Nanobody mutants against pyridoxamine 5'-phosphate oxidase

The target is pyridoxamine 5'-phosphate oxidase from Nitrososphaeria: MLDEKILSILSRKNFASIATIMPNGYPHVTHVWIDYDQEHNILINTAIGRLKERNTRTNKQVAISIVDSKNPYETVSIMGVIIGKITKGAQDHFDKLAKKYLNLDKYPIINSNEQRVILKIKPEKIFYNLIPLEAKESV

The starting nanobody, numbered sequentially along its chain: QLQLVESGGGLVQAGGSMRLSCAASRNIENYLMGWHRQAPGKQRELVAKIIHDYAEYADSVKGRFTISRDNTKNTVYLQMNSLKVEDTAVYYCAAEGILLPAEYWGQGTQVTVSS

Folding the sequences together gives this model.
């Protein structure tokens, strides 16, 4: 499903925006860390009870946007569907992401009542765009 | 824009102690805060970093240095004990955004450890 250029932008230290649909129909957008699994599903780590988790209980359709941190004209937009919510191993996954994004071995537990959850998202439509930055070296 | 200003550096004898401060121009609660240093002729290296109450340290300073923060003063500290000549460097405060690609650095403060 995901080709090499899309896997590359997902693997780099890029932040994503995820849109979920509220019960009243308005989109809700937040910034997230992003990952993918061996089956090329998108993985988002959040907490049970956060608005993006609650919104996806009733509407499983989501949208994801990534703009590369070094080239703002390299972008991915993904239309996807929640196909699973995984709690087992979710703290370990969060620590893995903390290593990628913050170079920390663990992400601290800020609220002891908070349970981590992985949102597993199947990509259904993907839009990739690239305009290279280094076009004018010879002038 | 987040501005960082270091203070507290200077000359200290080996075995001594010193505390560096980093004043931030706004709230630092949602930043990964850190101290880095650059000795003459060497690359800049991480010394310590802190997010909320969790801290990590370079092996070379573990047990001697403590990073801490006071969110009410928007300030990060580096308590340096049992100082060695090898700790001589310019020390820089840094802030890294958790959810956005934003990175801020102070101007640095010199620490000189004499034998």
């Amino acid at each position: 499903m995901l080709d090499e250029k899309i896997l590359s932008i997902l693997s780099r230290k890029n932040f994503a925006s995820i849109a979920t649909i509220m019960p009243n129909g308005y989109p809700h957008v937040t910034h997230v860390w992003i990952d993918y699994d061996q089956e090329h599903n998108i993985l988002i780590n959040t907490a049970i009870g956060r608005l993006k988790e609650r919104n996806t209980r009733t509407n499983k359709q989501v949208a994801i946007s990534i703009v590369d941190s070094k080239n703002p004209y390299e972008t991915v937009s993904i239309m996807g569907v929640i196909i699973g919510k995984i709690t087992k191993g979710a703290q370990d996954h969060f620590d893995k992401l903390a290593k990628k994004y913050l170079n920390l071995d663990k992400y601290p537990i800020i609220n002891s009542n908070e349970q981590r959850v992985i949102l597993k998202i199947k990509p259904e439509k993907i839009f990739y765009n690239l305009i290279p930055l280094e076009a004018k070296e010879s002038v | 824009q987040l501005q960082l200003v270091e203070s507290g550096g200077g000359l200290v004898q080996a075995g001594g102690s010193m505390r560096l401060s980093c004043a931030a121009s706004r709230n630092i609660e949602n930043y990964l805060m850190g101290w880095h240093r650059q000795a003459p002729g060497k690359q800049r290296e991480l010394v310590a970093k802190i997010i909320h109450d969790y801290a990590e340290y370079a092996d070379s300073v573990k047990g001697r240095f403590t990073i801490s923060r006071d969110n009410t003063k928007n300030t990060v500290y580096l308590q340096m004990n049992s100082l060695k000549v090898e700790d001589t460097a310019v020390y820089y405060c840094a802030a890294e955004g958790i959810l956005l690609p934003a990175e801020y650095w102070g101007q640095g403060t010199q620490v000189t450890v004499s034998s």

All structures and binding effects described here come from computation, not measurement.

The first mutant combines G97M, I98W and P101F, and its modelled interaction is far weaker than that of the start. In the starting CDR3 loop, Gly97 grazes the target's Phe15 and Leu102, Pro101 rests on Phe15, and Ile98 lies against target Trp33, hydrogen bonding to it through the backbone. The mutant has no reliable pose, so crowding by the larger side chains is only an inference.

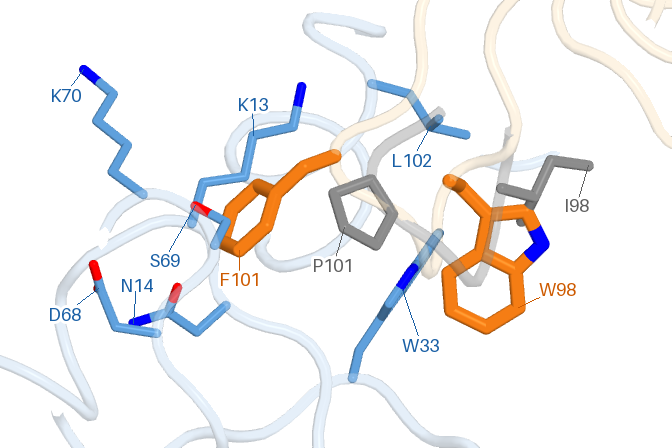
P101F and I98W overlaid on the earlier pose near target Lys13, Trp33 and Ser69, with old side chains gray, new ones orange and target residues blue. Throughout, dashed lines are the polar contacts of just the one model drawn; some don't hold up in repeat predictions, and the text doesn't count them.

L32I, Y54W and I98D together also weaken the predicted interaction greatly. The binder's Leu32, in CDR1, normally meets target Leu102 and Leu104, while its Tyr54, in CDR2, meets target Lys106 and Pro108. No dependable structure emerges, though a charged aspartate beside target Trp33 is a plausible liability.

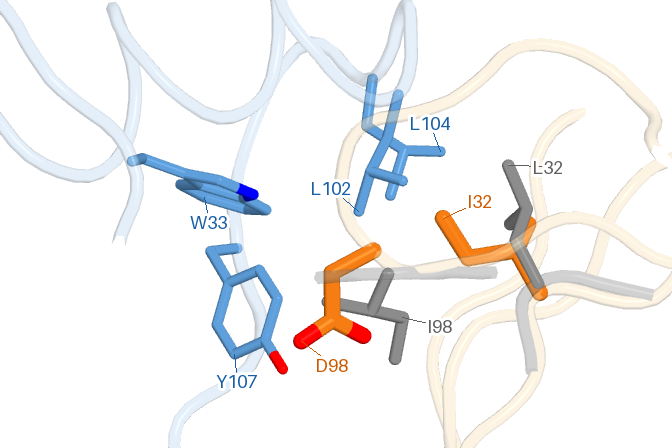
I98D and L32I overlaid on the earlier pose near target Trp33, Leu102 and Leu104.

With L32Q, I98V and L99V, modelled binding is again much weaker. Glutamine brings a polar group toward the target's leucines, and the valines shorten both Ile98 and Leu99, which lies along target His31, Val32 and Trp33. Lost hydrophobic contact may be responsible, but the new pose is uncertain.

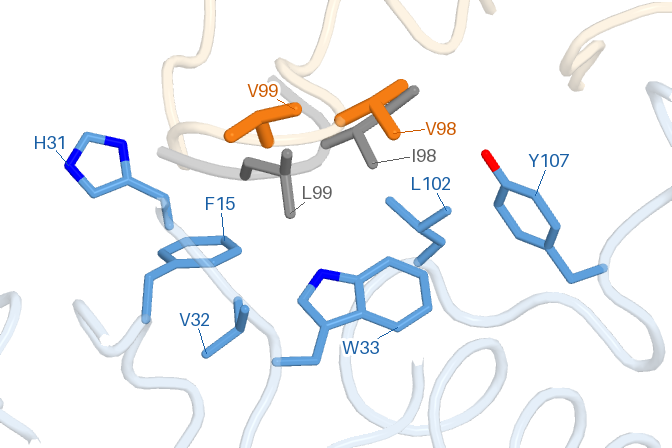
L99V and I98V overlaid on the earlier pose near target His31, Val32 and Trp33.

Pairing E29I with I51L makes the modelled interaction stronger, and this mutant becomes the current lead. The binder's Ile51 touched target Tyr107 and Pro108; leucine keeps both and also reaches Leu104, perhaps because it branches farther from the backbone. Binder position 29 has no lasting contact before or after. The contacts thus point to I51L, although neither mutation is tested alone.

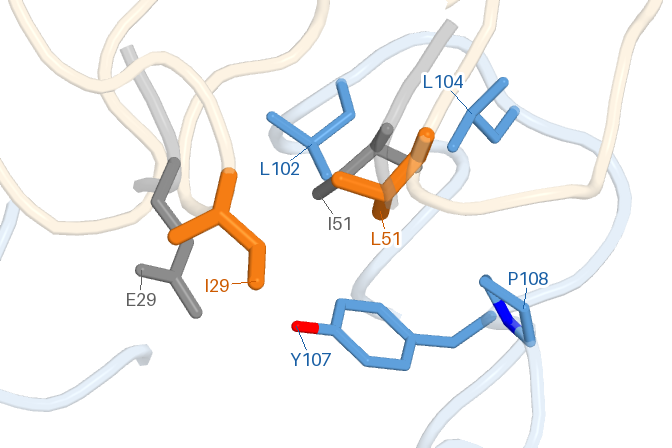
I51L and E29I, shown with target Leu104, Tyr107 and Pro108.

Adding G97H, L100I and P101M strengthens the predicted interaction further, and all three are carried forward. Where the binder's Leu100 only brushed target Phe15, Ile100 settles against target His31. Met101 keeps proline's contact with Phe15 and adds target Ser69, while His97 finds no steady partner. Nearby, the binder's Ile98 shifts its packing from target Trp33 to Leu102, and its Leu99 leaves target Val32 and Trp33. The gain may reflect a reseating of CDR3 as a whole.

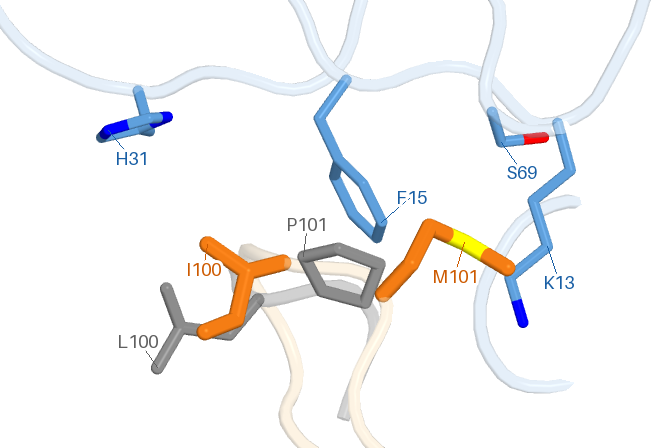
P101M and L100I beside target Phe15, His31 and Ser69.

E96N, L99V and I100P cause a large drop in computed binding, leaving no trustworthy pose. Asparagine lacks the charge behind the salt bridge from the binder's Glu96 to target Lys13. The other mutations alter residues that lean on target His31, and proline also constrains the backbone. Any of these could contribute.

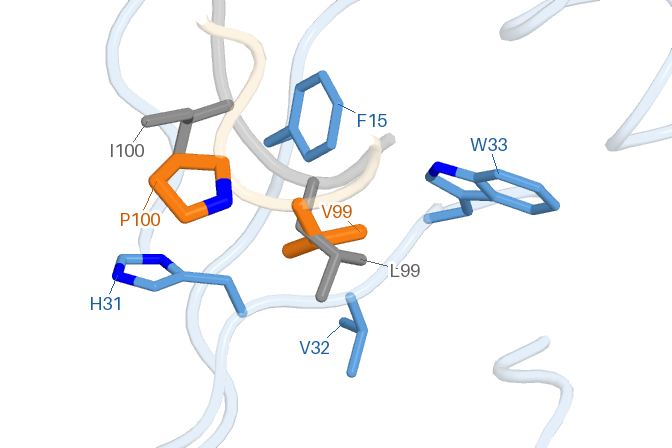
L99V and I100P with target Phe15, His31 and Trp33.

The mutant carrying L51F and I98Q is predicted to bind far more weakly than the current lead. It cannot be placed with confidence. Phenylalanine may be too bulky for the space Leu51 fills, and glutamine may be too polar to replace Ile98 against target Leu102.

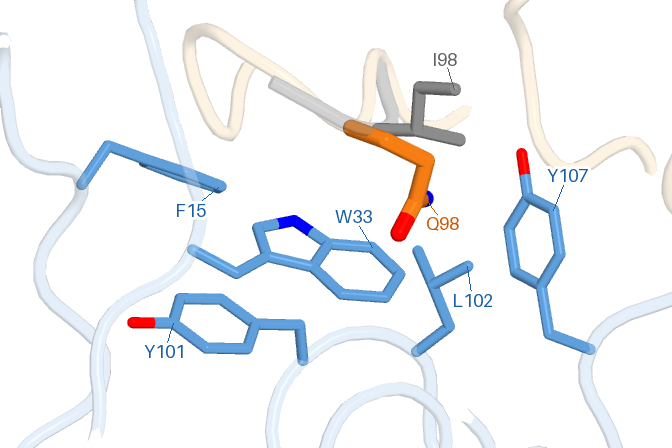
I98Q overlaid on the earlier pose near target Trp33, Tyr101 and Leu102.

When K49Y, E56I and L99A are combined, the modelled interaction weakens sharply. In the current lead, Lys49 and Glu56 hydrogen bond to the backbone of target Asn103 and Asp105, respectively, and both touch Leu104. Isoleucine's side chain cannot form such a bond, tyrosine has a different reach, and alanine offers little to target His31. Without a settled pose, these remain possible causes.

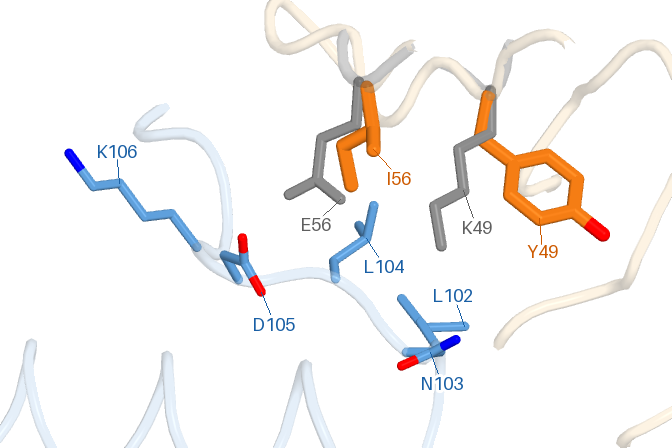
E56I and K49Y overlaid on the earlier pose near target Asn103, Leu104 and Asp105.

L32Y with L99W gives a much weaker predicted interaction. Aromatic rings replace the binder leucines that meet target Leu102, Leu104 and His31. They may fit these sites poorly, but the modelled complex is too uncertain to show it.

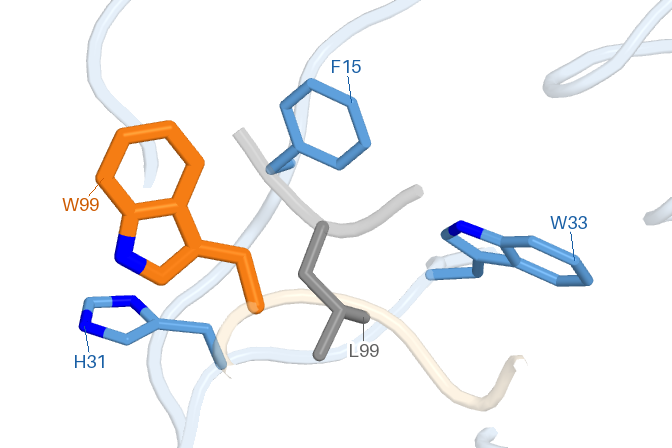
L99W with target Phe15, His31 and Trp33.

After L51I, D53N and E56D, computed binding falls steeply. Ile51 loses target Leu104, as does the binder's Leu32. The shorter Asp56 only skims Leu104 and gives up the hydrogen bond to target Asp105, while position 53 stays at the fringe of target Pro108. The binder's His52 gains packing and a hydrogen bond with target Tyr107, apparently too little to offset the looser hold around Leu104.

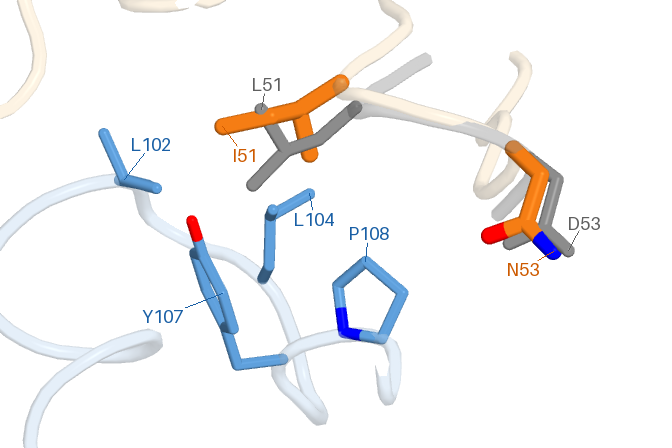
L51I and D53N beside target Leu104, Tyr107 and Pro108.

H97M and M101G leave the modelled interaction far weaker, with no clear binding geometry. Glycine removes the side chain that covered target Phe15 and Ser69 and may loosen the loop. The binder's His97 had no stable partner, so contacts cannot explain any effect there.

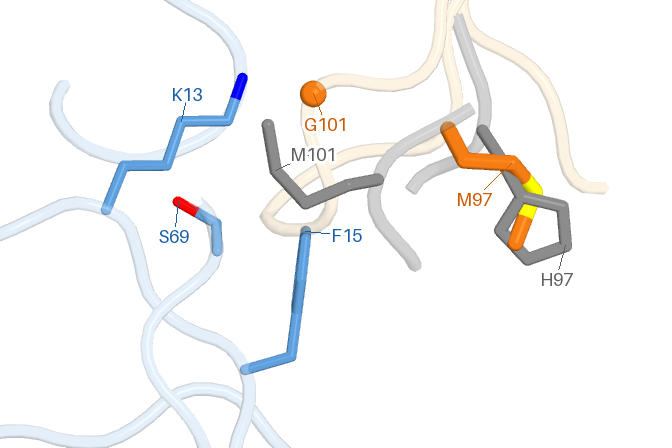
M101G and H97M overlaid on the earlier pose near target Lys13, Phe15 and Ser69.

For E56Y with L99T, the prediction is a large loss of binding strength. Tyrosine probably cannot reproduce glutamate's bond to the backbone of target Asp105, and threonine offers target His31 less nonpolar surface than leucine. The new contacts cannot be reliably assigned.

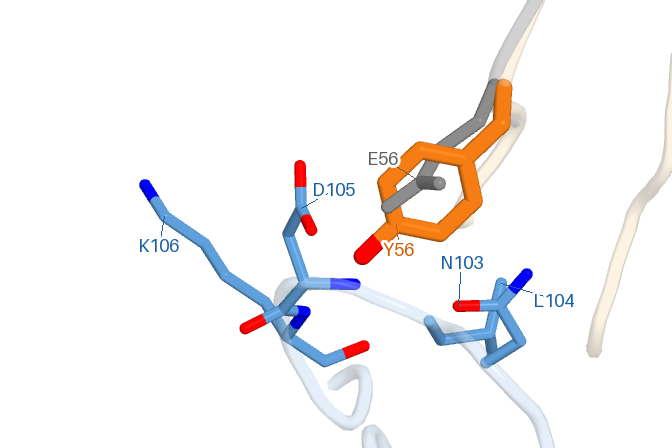
E56Y overlaid on the earlier pose near target Leu104, Asp105 and Lys106.

Introducing L51F, I98F and I100P greatly weakens the modelled interaction and leaves the pose unresolved. Rigid rings replace aliphatic side chains facing target Leu104 and Leu102, and proline replaces the isoleucine on target His31. Hydrophobicity alone seems insufficient when the shape changes.

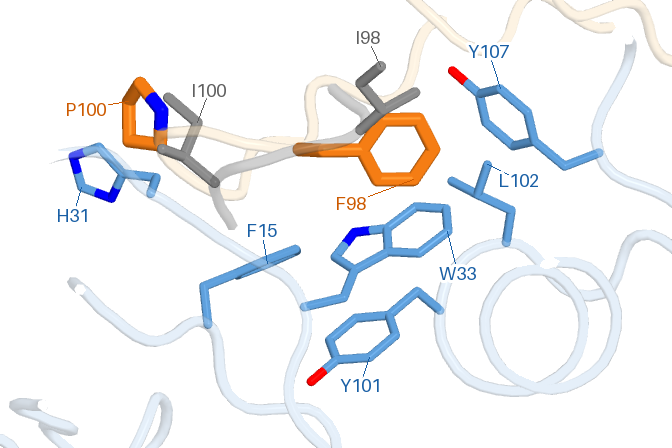
I98F and I100P overlaid on the earlier pose near target His31, Trp33 and Leu102.

H52I, I100W and M101P yield a stronger modelled interaction, making this mutant the current lead. The target partners are unchanged: Pro108 and Ile110 for binder position 52, His31 for 100, and Phe15 and Ser69 for 101. The contacts therefore do not explain the gain. Isoleucine may suit its nonpolar neighbors better than histidine, tryptophan may present a broader face, and the restored proline may steady the loop.

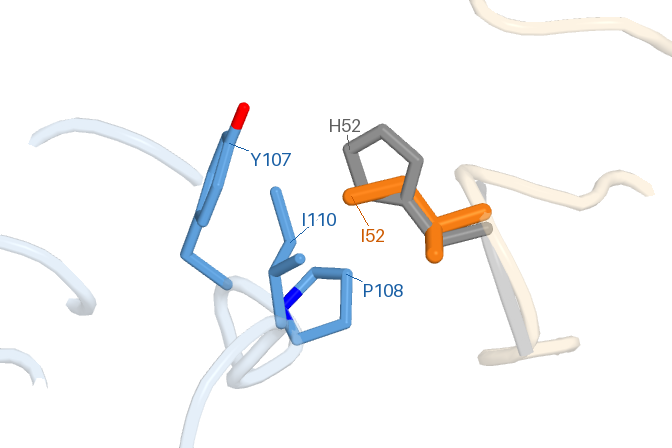
H52I beside target Tyr107, Pro108 and Ile110.

With I52Q and L99T, predicted binding becomes weaker. Gln52 still meets target Pro108 and Ile110, but brings a polar amide to a nonpolar patch. Thr99 only skims target Phe15, His31 and Trp33, whereas leucine sat firmly on His31. Either change could account for the loss.

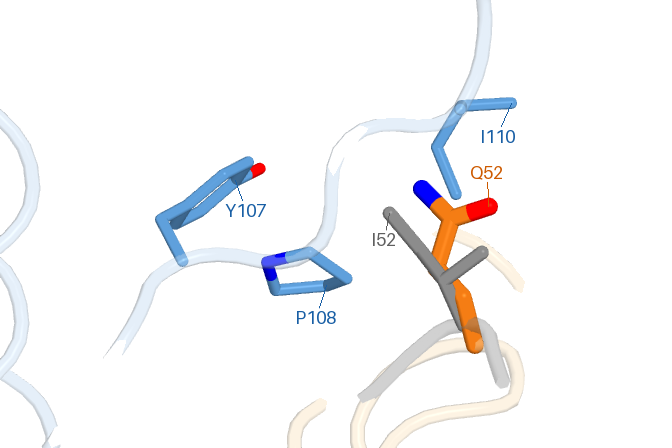
I52Q beside target Tyr107, Pro108 and Ile110.

L51M, I52K and I98V make the computed interaction far weaker. Met51 keeps target Leu104 and Pro108 but loses Tyr107, and Lys52 carries a charge to target Pro108 and Ile110. Val98 retains both the backbone bond to target Trp33 and the contact with Leu102. These modest contact changes only partly explain so large a loss.

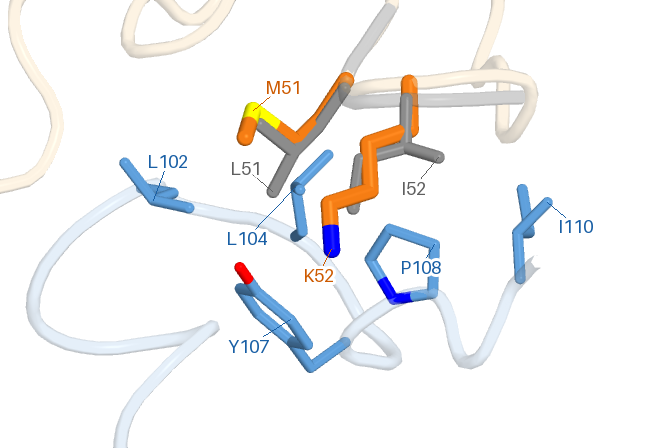
L51M and I52K beside target Leu104, Tyr107, Pro108 and Ile110.

The best design overall carries E29I, I51L, H52I, G97H and L100W, and is predicted to bind far more strongly than the start, with a confidently modelled interface: QLQLVESGGGLVQAGGSMRLSCAASRNIINYLMGWHRQAPGKQRELVAKILIDYAEYADSVKGRFTISRDNTKNTVYLQMNSLKVEDTAVYYCAAEHILWPAEYWGQGTQVTVSS

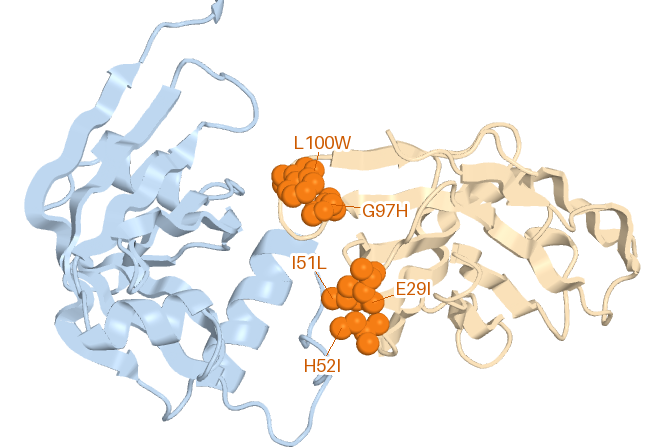
The whole final complex, with the target pale blue, the binder pale orange and side chains that differ from the start as orange spheres.

The predictions favor a binder that grips the target from Leu102 to Ile110 with well-fitted nonpolar side chains: leucine at binder positions 32 and 51, isoleucine at 52 and tyrosine at 54. Long polar side chains complete the grip, with the binder's Lys49 and Glu56 bonding to the target backbone and its Glu96 pairing with target Lys13. In CDR3, they favor Ile98 against target Leu102 with its backbone bonded to Trp33, Leu99 and Trp100 against target His31, and proline or methionine at 101 over target Phe15 and Ser69.

They disfavor aromatic rings at binder positions 32, 51, 98 and 99, smaller or polar residues at 98 and 99, glutamine or lysine at 52, proline at 100, glycine at 101, and replacement of Glu56. Because every mutant changes several residues, each preference is an inference, best supported at 98 and 99, where every substitution tried accompanies weaker predicted binding.